# Mutations in an antibody Fv against an SH3b domain-containing protein

The target, an SH3b domain-containing protein from Pseudonocardiaceae: MKFSYRAVTAGFAVLLSAGALVAGSATASAQEPGTGASPEAGTSLACPDHRWSNHDGRTGRFFKSNSVNIRTGPSTGCTSLGHGQKSHRVRLNCWKHGVGGTWSHVQDLTTGVRGWVKNSLLVGGGANKRC

The starting Fv, numbered sequentially along each chain: VH: EVQLLESGPELVRLGASVKVSCKASGYTFTDYLMYWVKQSHGKSLEWIGYIDPEDGEASYNQKFKGKATLTVDKSSSTAFMHLNSLTSEDSAVYYCARNGEDDRSYEIKFYWGQGTSVTVSS VL: DIVMTQAAPSVPVTPGESVSISCRSSKSLQISEGLSSLYWFLQRPGQSPQLLIYRGSNRASGVPDRFSGSGSGTAFTLRISKVEAEDVGVYYCMQNLDPPFTFGGGTKLDVK

Predicted structure:
Amino acid sequence: MKFSYRAVTAGFAVLLSAGALVAGSATASAQEPGTGASPEAGTSLACPDHRWSNHDGRTGRFFKSNSVNIRTGPSTGCTSLGHGQKSHRVRLNCWKHGVGGTWSHVQDLTTGVRGWVKNSLLVGGGANKRC
Amino acid sequence: EVQLLESGPELVRLGASVKVSCKASGYTFTDYLMYWVKQSHGKSLEWIGYIDPEDGEASYNQKFKGKATLTVDKSSSTAFMHLNSLTSEDSAVYYCARNGEDDRSYEIKFYWGQGTSVTVSS
Amino acid sequence: DIVMTQAAPSVPVTPGESVSISCRSSKSLQISEGLSSLYWFLQRPGQSPQLLIYRGSNRASGVPDRFSGSGSGTAFTLRISKVEAEDVGVYYCMQNLDPPFTFGGGTKLDVK
Repeated sequence: MKFSYRAVTAGFAVLLSAGALVAGSATASAQEPGTGASPEAGTSLACPDHRWSNHDGRTGRFFKSNSVNIRTGPSTGCTSLGHGQKSHRVRLNCWKHGVGGTWSHVQDLTTGVRGWVKNSLLVGGGANKRC
Repeated sequence: EVQLLESGPELVRLGASVKVSCKASGYTFTDYLMYWVKQSHGKSLEWIGYIDPEDGEASYNQKFKGKATLTVDKSSSTAFMHLNSLTSEDSAVYYCARNGEDDRSYEIKFYWGQGTSVTVSS
Repeated sequence: DIVMTQAAPSVPVTPGESVSISCRSSKSLQISEGLSSLYWFLQRPGQSPQLLIYRGSNRASGVPDRFSGSGSGTAFTLRISKVEAEDVGVYYCMQNLDPPFTFGGGTKLDVK
């Protein structure tokens, strides 16, 4: 279990948008309560340390599409460390609130990359246990 | 320390089959896929496929479908590759490999077995 | 399949000199700014490959800092400064973006 790690960015831990939503019901889940999520965009924005643990443990093909970004934190502003593809085997770890909705920490077993993926990009909505 | 220990060299007849083993130690065997790689004649490297030791599900490079069969024995932390209907083109060194992070850092580790030489006599 | 090309099958070098080894991919390997799904391996004579560089430029643990990776998109370079006798072997690039994962043909570093 890891409590923190440095992203490649120095940044601000600021947040929050709800209601990205007119079309983008990231509220597709309607489960986007307020968040303390990382700001998004670029290396100049915060990507704070995000602890995770392997609470779920399910494996399977969980990427809904190809070229899914697997990121250092639960925000599109966090660096992508690798791409997930539909054919990859994935282990789901846990979920939490992030920028623009809920995110799961996953392990892409096929490529060996671990990181955060927006739940809307995961089959079944991602991990079933909260971090 | 992570170690992948493969079975010894094989000299086999044209048309026969061979089974190569890869015993893993130093990590939780079921947490990572096991990859198999062919190295022909000391030159190119080719992915054969991989297997998930957790449930035994394998995925193959299309080129090796029908040639290679991957299995695992969880109780001995050992992966196996079976090659059938051997031809001279199957003569190569075969590696098992593990890719992925050892801990919760973002550092990728990539471990290789020592290689198993398979020589198909014609 | 993504084709990985190492145009030079060998490169001669004298100990103490620096050398660069090139690799190109048929498709962009870019993941994000500064990161690519590209690995470099060294295979010394009689040994299995060992990882040198991951994500295009990140040095693996225990790899001396005379090894560095650079490049992006479809063109990548492994630089070895102050080459030592132990650096003899074949250097392979590999893409880890899209299965089947593929390797370059290798570049032999011929240390005199």

Structures and outcomes were computed rather than measured, with each mutation's effect inferred from the predicted interface.

Round 1. Heavy G100S and light L35F together were predicted to destabilize the complex. The phenylalanine settled against target T79 and L81, which the leucine had only grazed, while the serine lost the glycine's faint contact with target G112. As the Fv shifted, light N96 lost its hold on target T111 and heavy T30 its bond to target R91, possibly outweighing the new packing.

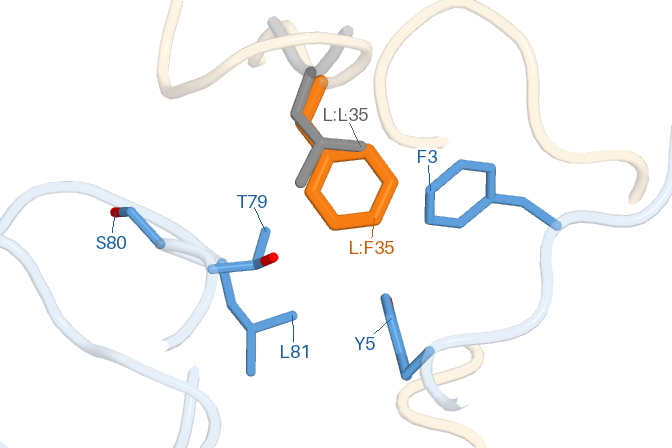
Light L35F is shown with the old side chain gray, the new one orange, and target residues, including T79, S80 and L81, blue. Only one of the repeated predictions is pictured each time, with dashes for its possible hydrogen bonds; a bond that most other predictions lack is treated as absent in the text.

Round 2. Light L35I was predicted to be harmless but no improvement, and the starting design remained the running best. Isoleucine lay closer against target L81 than leucine had. In an apparently even trade, light R55 lost its hydrogen bond to that residue's backbone, and light L97 its packing against target H83.

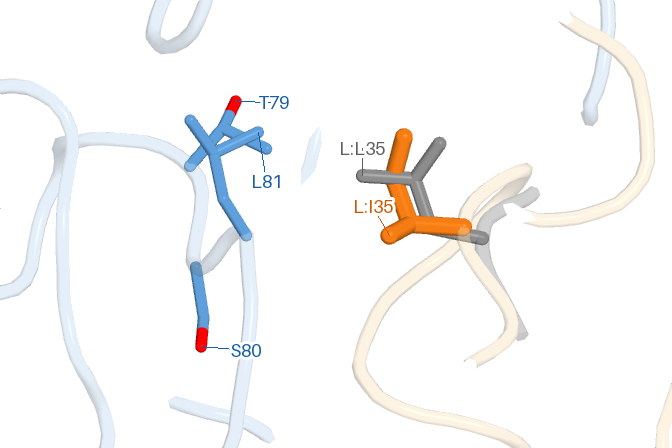
Light L35I is shown beside target T79, S80 and L81, with the old binder laid onto the new pose.

Round 3. Heavy R104S left predicted binding essentially unchanged and was not kept. This CDR-H3 arginine had rested against target W52 and hydrogen-bonded to its backbone, whereas serine found no lasting partner. Those contacts therefore seemed dispensable.

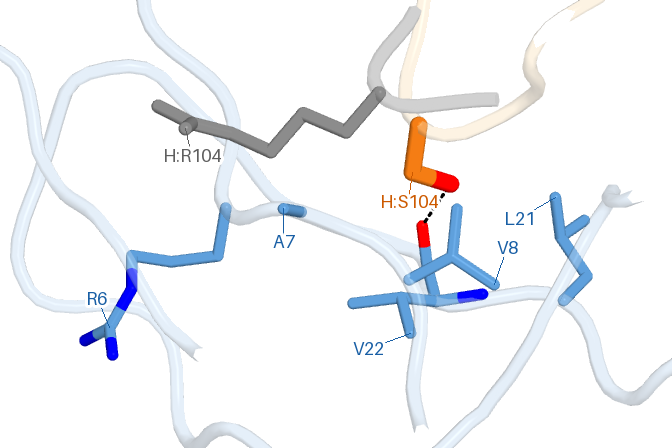
Heavy R104S is shown near target R6, A7 and V8, with the old binder laid onto the new pose.

Round 4. Heavy G100L with light L97Y was expected to reduce affinity greatly. The glycine had brushed target G112, while light L97 had packed against target H83 and bonded through its backbone to target Q85. The variant could not be placed reliably. Crowding by the larger side chains was plausible, but neither could be singled out.

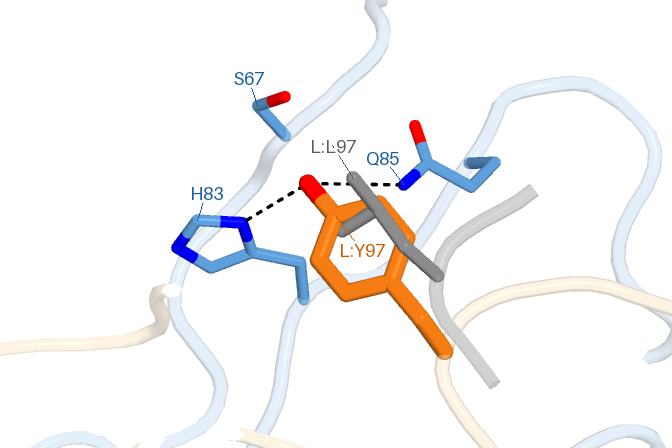
Light L97Y is shown with target S67, H83 and Q85.

Round 5. With heavy Y106V, predicted binding was weaker. The tyrosine had spanned target T72 and L81 and hydrogen-bonded to the T72 backbone. Valine touched target L81 and Y5 but no longer T72. New salt bridges, from heavy D52 to target R91 and heavy D103 to target R114, did not compensate, suggesting that the ring's reach mattered.

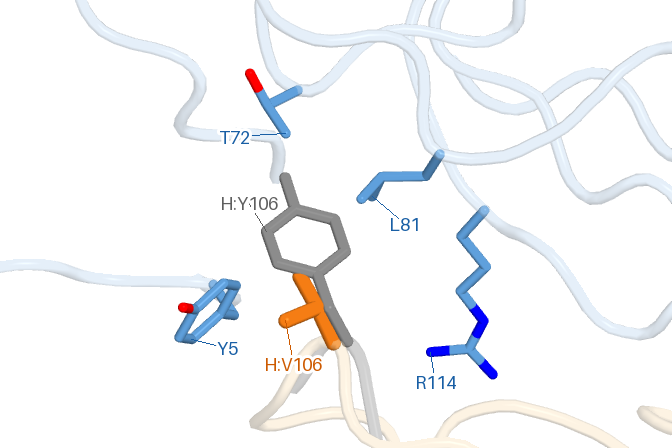
Heavy Y106V is shown among target Y5, T72, L81 and R114.

Round 6. The pair heavy L33F and heavy S105H was far inferior by the score. The leucine had made a hydrophobic contact with target L109, and the serine had no regular partner. No dependable complex emerged, so a poor fit of the bulkier phenylalanine remained a conjecture.

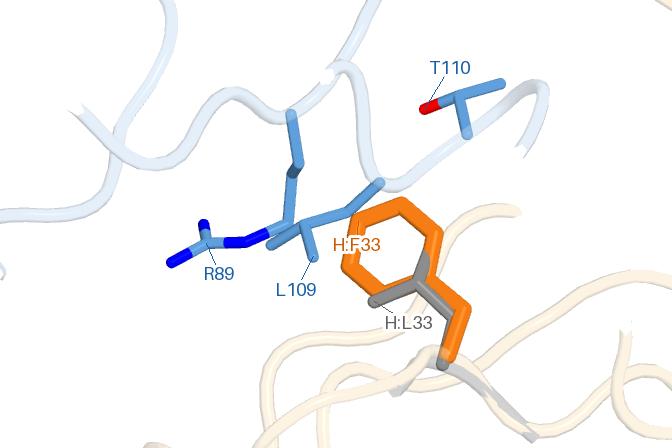
Heavy L33F is laid onto the earlier design's pose beside target R89, L109 and T110.

Round 7. Heavy E101Q was predicted to stabilize the complex and gave a new running best. Like the glutamate, the glutamine lay against target R114 and bonded to its backbone, but it added packing with target V113 and a backbone-to-backbone hydrogen bond with target G112. Heavy D103 also gained a salt bridge to target R114. The neutral amide apparently suited this strand well enough to offset hydrogen bonds lost between heavy D31 and target R91, and between heavy Y106 and target T72.

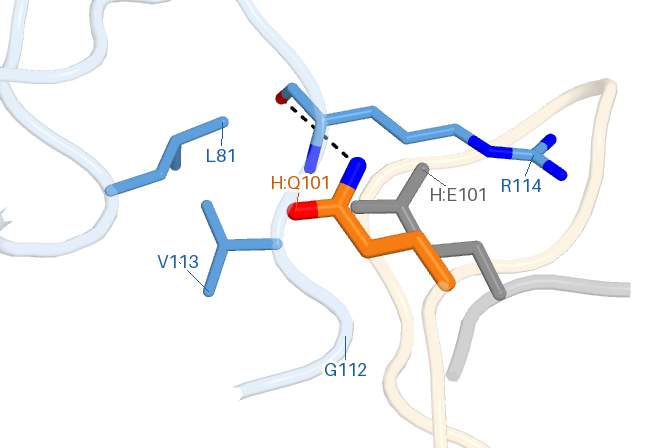
Heavy E101Q is shown along target G112, V113 and R114, with the old binder laid onto the new pose.

Round 8. Combining heavy Y32N with heavy Q101Y was predicted to be very harmful. The mutations replaced a tyrosine that hydrogen-bonded to target R114 and the glutamine lying along target G112 to R114. Disturbing two partners of one arginine may have been the cause, although the variant's placement was too uncertain to show it.

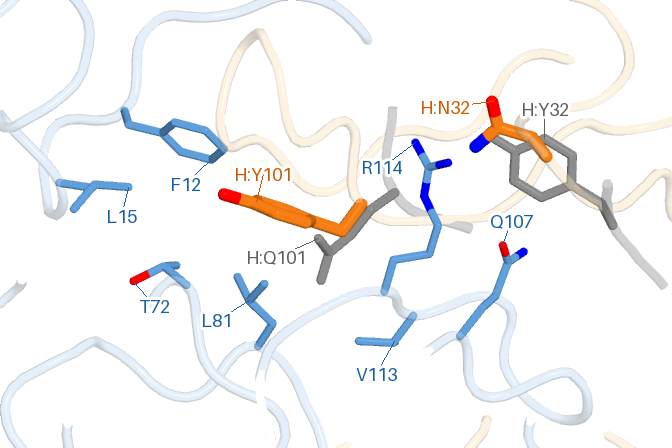
Heavy Q101Y and Y32N are shown with target Q107, V113 and R114.

Round 9. Predicted binding was much weaker with heavy D52W and light R55T. Tryptophan leaned on target R89 and L109 but could not reproduce the aspartate's salt bridge to R89. Threonine scarcely reached target L81, which the arginine had held by packing and a hydrogen bond to its backbone. The Fv adopted a different pose, perhaps because two separate anchors were lost together.

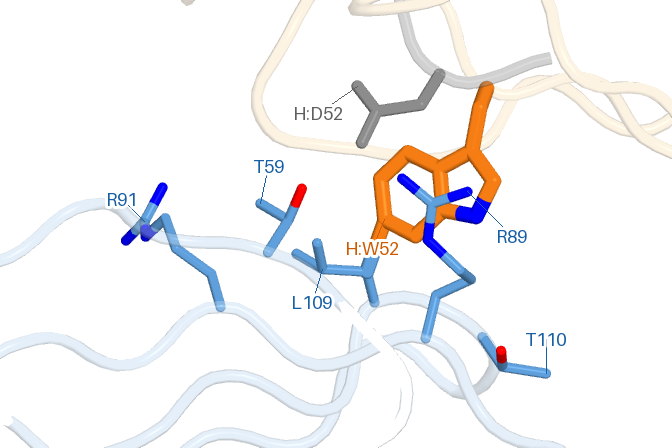
Heavy D52W is shown near target R89, R91 and L109.

Round 10. Heavy L33D was predicted to destabilize the complex severely, and no trustworthy pose resulted. A short, charged side chain had replaced the leucine facing target L109. Taken with round 6, this suggested that the site preferred a nonpolar group of about leucine's size.

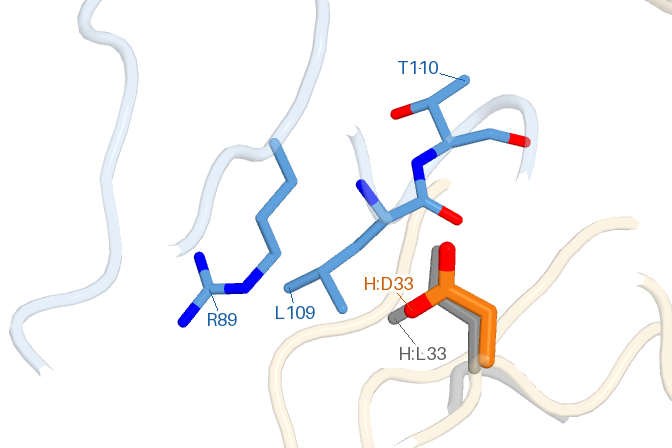
Heavy L33D is laid onto the earlier design's pose beside target R89, L109 and T110.

Round 11. Heavy Q101Y with heavy D102Y was expected to reduce affinity sharply. Heavy Y101 lay against target G112 and R114 without the glutamine's hydrogen bonds, and heavy Y102 lost the aspartate's marginal contact with target R114. Elsewhere, heavy D31 lost bonds to target R91 and Q107. In keeping with round 8, aromatic bulk seemed a poor substitute for hydrogen bonding along this strand, though Q101Y was not tested alone.

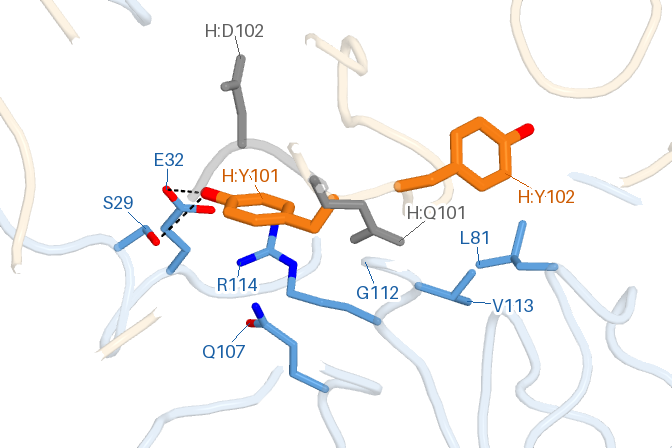
Heavy Q101Y and D102Y are shown with target G112, V113 and R114.

Round 12. The variant with heavy E57P and heavy R98Q was far inferior by the score. Proline gave up the glutamate's salt bridge to target R89, and heavy D55 lost its bridge too, thinning the acidic cluster around that arginine. Heavy position 98 had no stable target contact in either form, so any effect there was presumably indirect. Heavy Q101 also lost its bond to target G112.

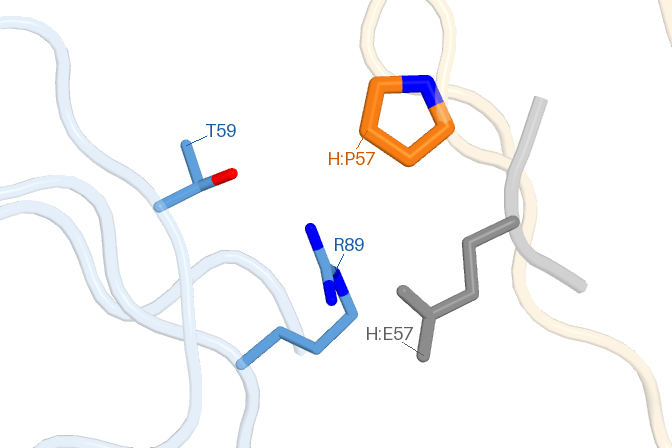
Heavy E57P is shown beside target T59 and R89.

Round 13. Light N96G and light P99L were expected to enhance affinity, and both entered the running best. Glycine surrendered the asparagine's hydrogen bond to the target T111 backbone, and leucine kept the proline's packing with target T110 but not H88. Between them, light D98 gained a hydrogen bond to target Q85. Greater flexibility may have let CDR-L3 settle better, but the contacts alone did not explain the gain.

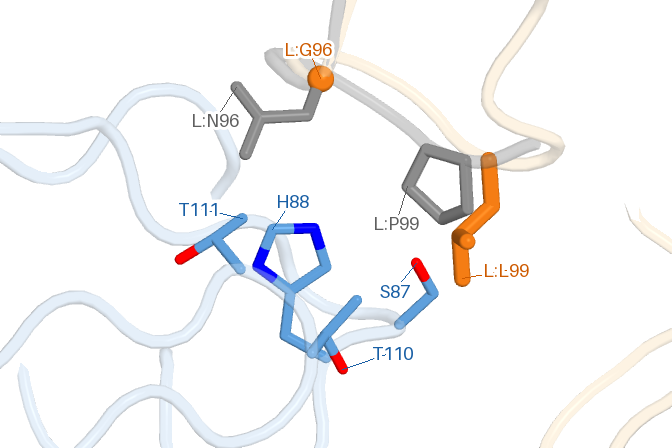
Light P99L and N96G are shown with target S87, H88, T110 and T111.

Round 14. Heavy R104E was predicted to be neutral and was not carried forward. The arginine by then only skimmed target E32, and glutamate made no persistent contact. Tolerance of a charge reversal, as of serine in round 3, implied that this position contributed little.

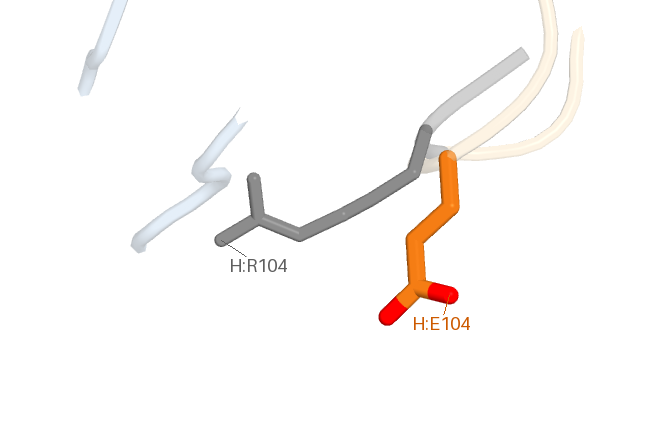
Heavy R104E is shown with the old binder laid onto the new pose and no target residue near enough to draw.

Round 15. Heavy Q101E together with light I31V was predicted to be harmful. The restored glutamate kept the backbone bond to target G112 but lost packing with target V113. Valine, a carbon smaller than isoleucine, still covered target G82 and H83 but no longer packed against S80 and L81, despite a new backbone bond to S80. Round 7 pointed to the reversion as one cause, leaving the valine's share uncertain.

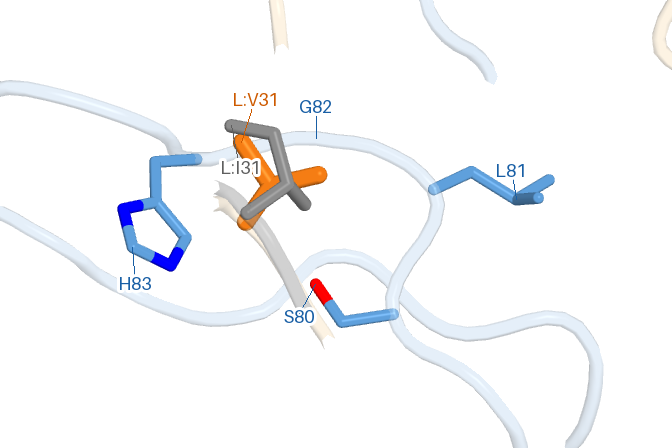
Light I31V is shown against target S80, L81, G82 and H83.

Round 16. Heavy D31F with heavy E57D was about equal by the score, and the running best stood. Phenylalanine traded a salt bridge with target R91 for packing against target P33 and G34. Heavy D57 formed salt bridges with target R61 and R89, where the glutamate had by then only packed against R89. Gains and losses may have cancelled.

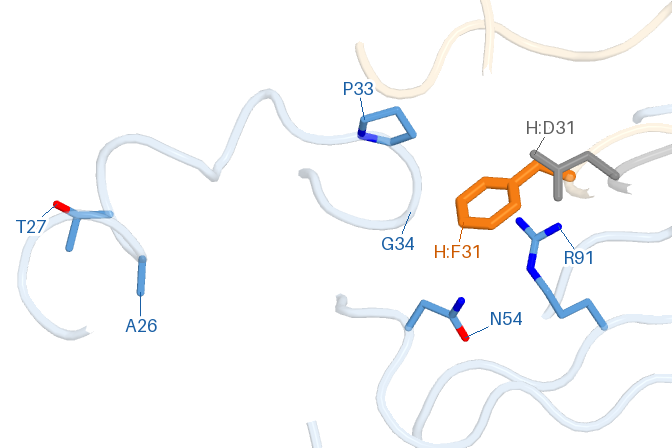
Heavy D31F is shown near target P33, G34 and R91.

Round 17. With heavy D103T and heavy F110W, predicted binding was stronger, and both were kept. Threonine lost the aspartate's salt bridge to target R114 and made only glancing contacts, while neither aromatic residue at heavy 110 engaged the target steadily. Heavy N99 gained a hydrogen bond to the target T110 backbone. An indirect adjustment of CDR-H3 was plausible, but neither mutation could be credited alone.

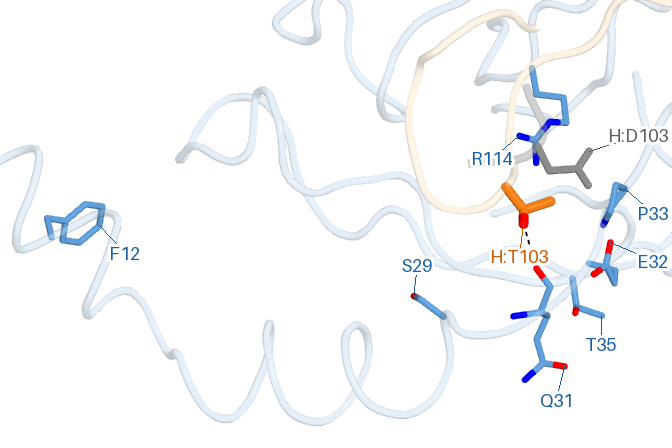
Heavy D103T is shown with target E32, P33 and R114.

The best design overall carried heavy E101Q, D103T and F110W with light N96G and P99L, and its predicted binding was far stronger than that of the start.

Its sequence: VH: EVQLLESGPELVRLGASVKVSCKASGYTFTDYLMYWVKQSHGKSLEWIGYIDPEDGEASYNQKFKGKATLTVDKSSSTAFMHLNSLTSEDSAVYYCARNGQDTRSYEIKWYWGQGTSVTVSS VL: DIVMTQAAPSVPVTPGESVSISCRSSKSLQISEGLSSLYWFLQRPGQSPQLLIYRGSNRASGVPDRFSGSGSGTAFTLRISKVEAEDVGVYYCMQGLDLPFTFGGGTKLDVK

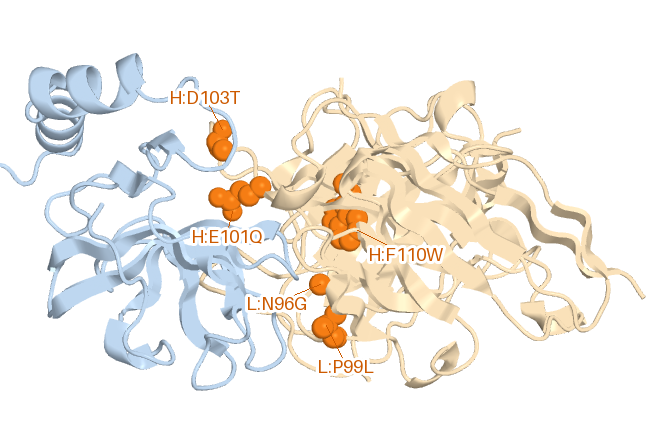
The final complex is shown with the target pale blue, the binder pale orange, and side chains that differ from the start as orange spheres.

The predictions favored a binder that met target R89 with acidic side chains at heavy 52, 55 and 57, and followed the target backbone from T110 to R114 with hydrogen bonds from heavy Y35, N99 and Q101. At heavy 101, neutral glutamine was preferred to glutamate. Packing rested on leucine at heavy 33 against target L109, tyrosine at heavy 106 across target T72 and L81, and light I31 and R55 around target L81. Light G96 with L99, and heavy T103 with W110, were favored as pairs, while heavy 104 tolerated change.

The predictions argued against aspartate at heavy 33 and valine at heavy 106. On the less certain evidence of paired mutations, they also discouraged enlarging heavy G100, placing aromatic rings at heavy 33 or 101, and removing acids from around target R89.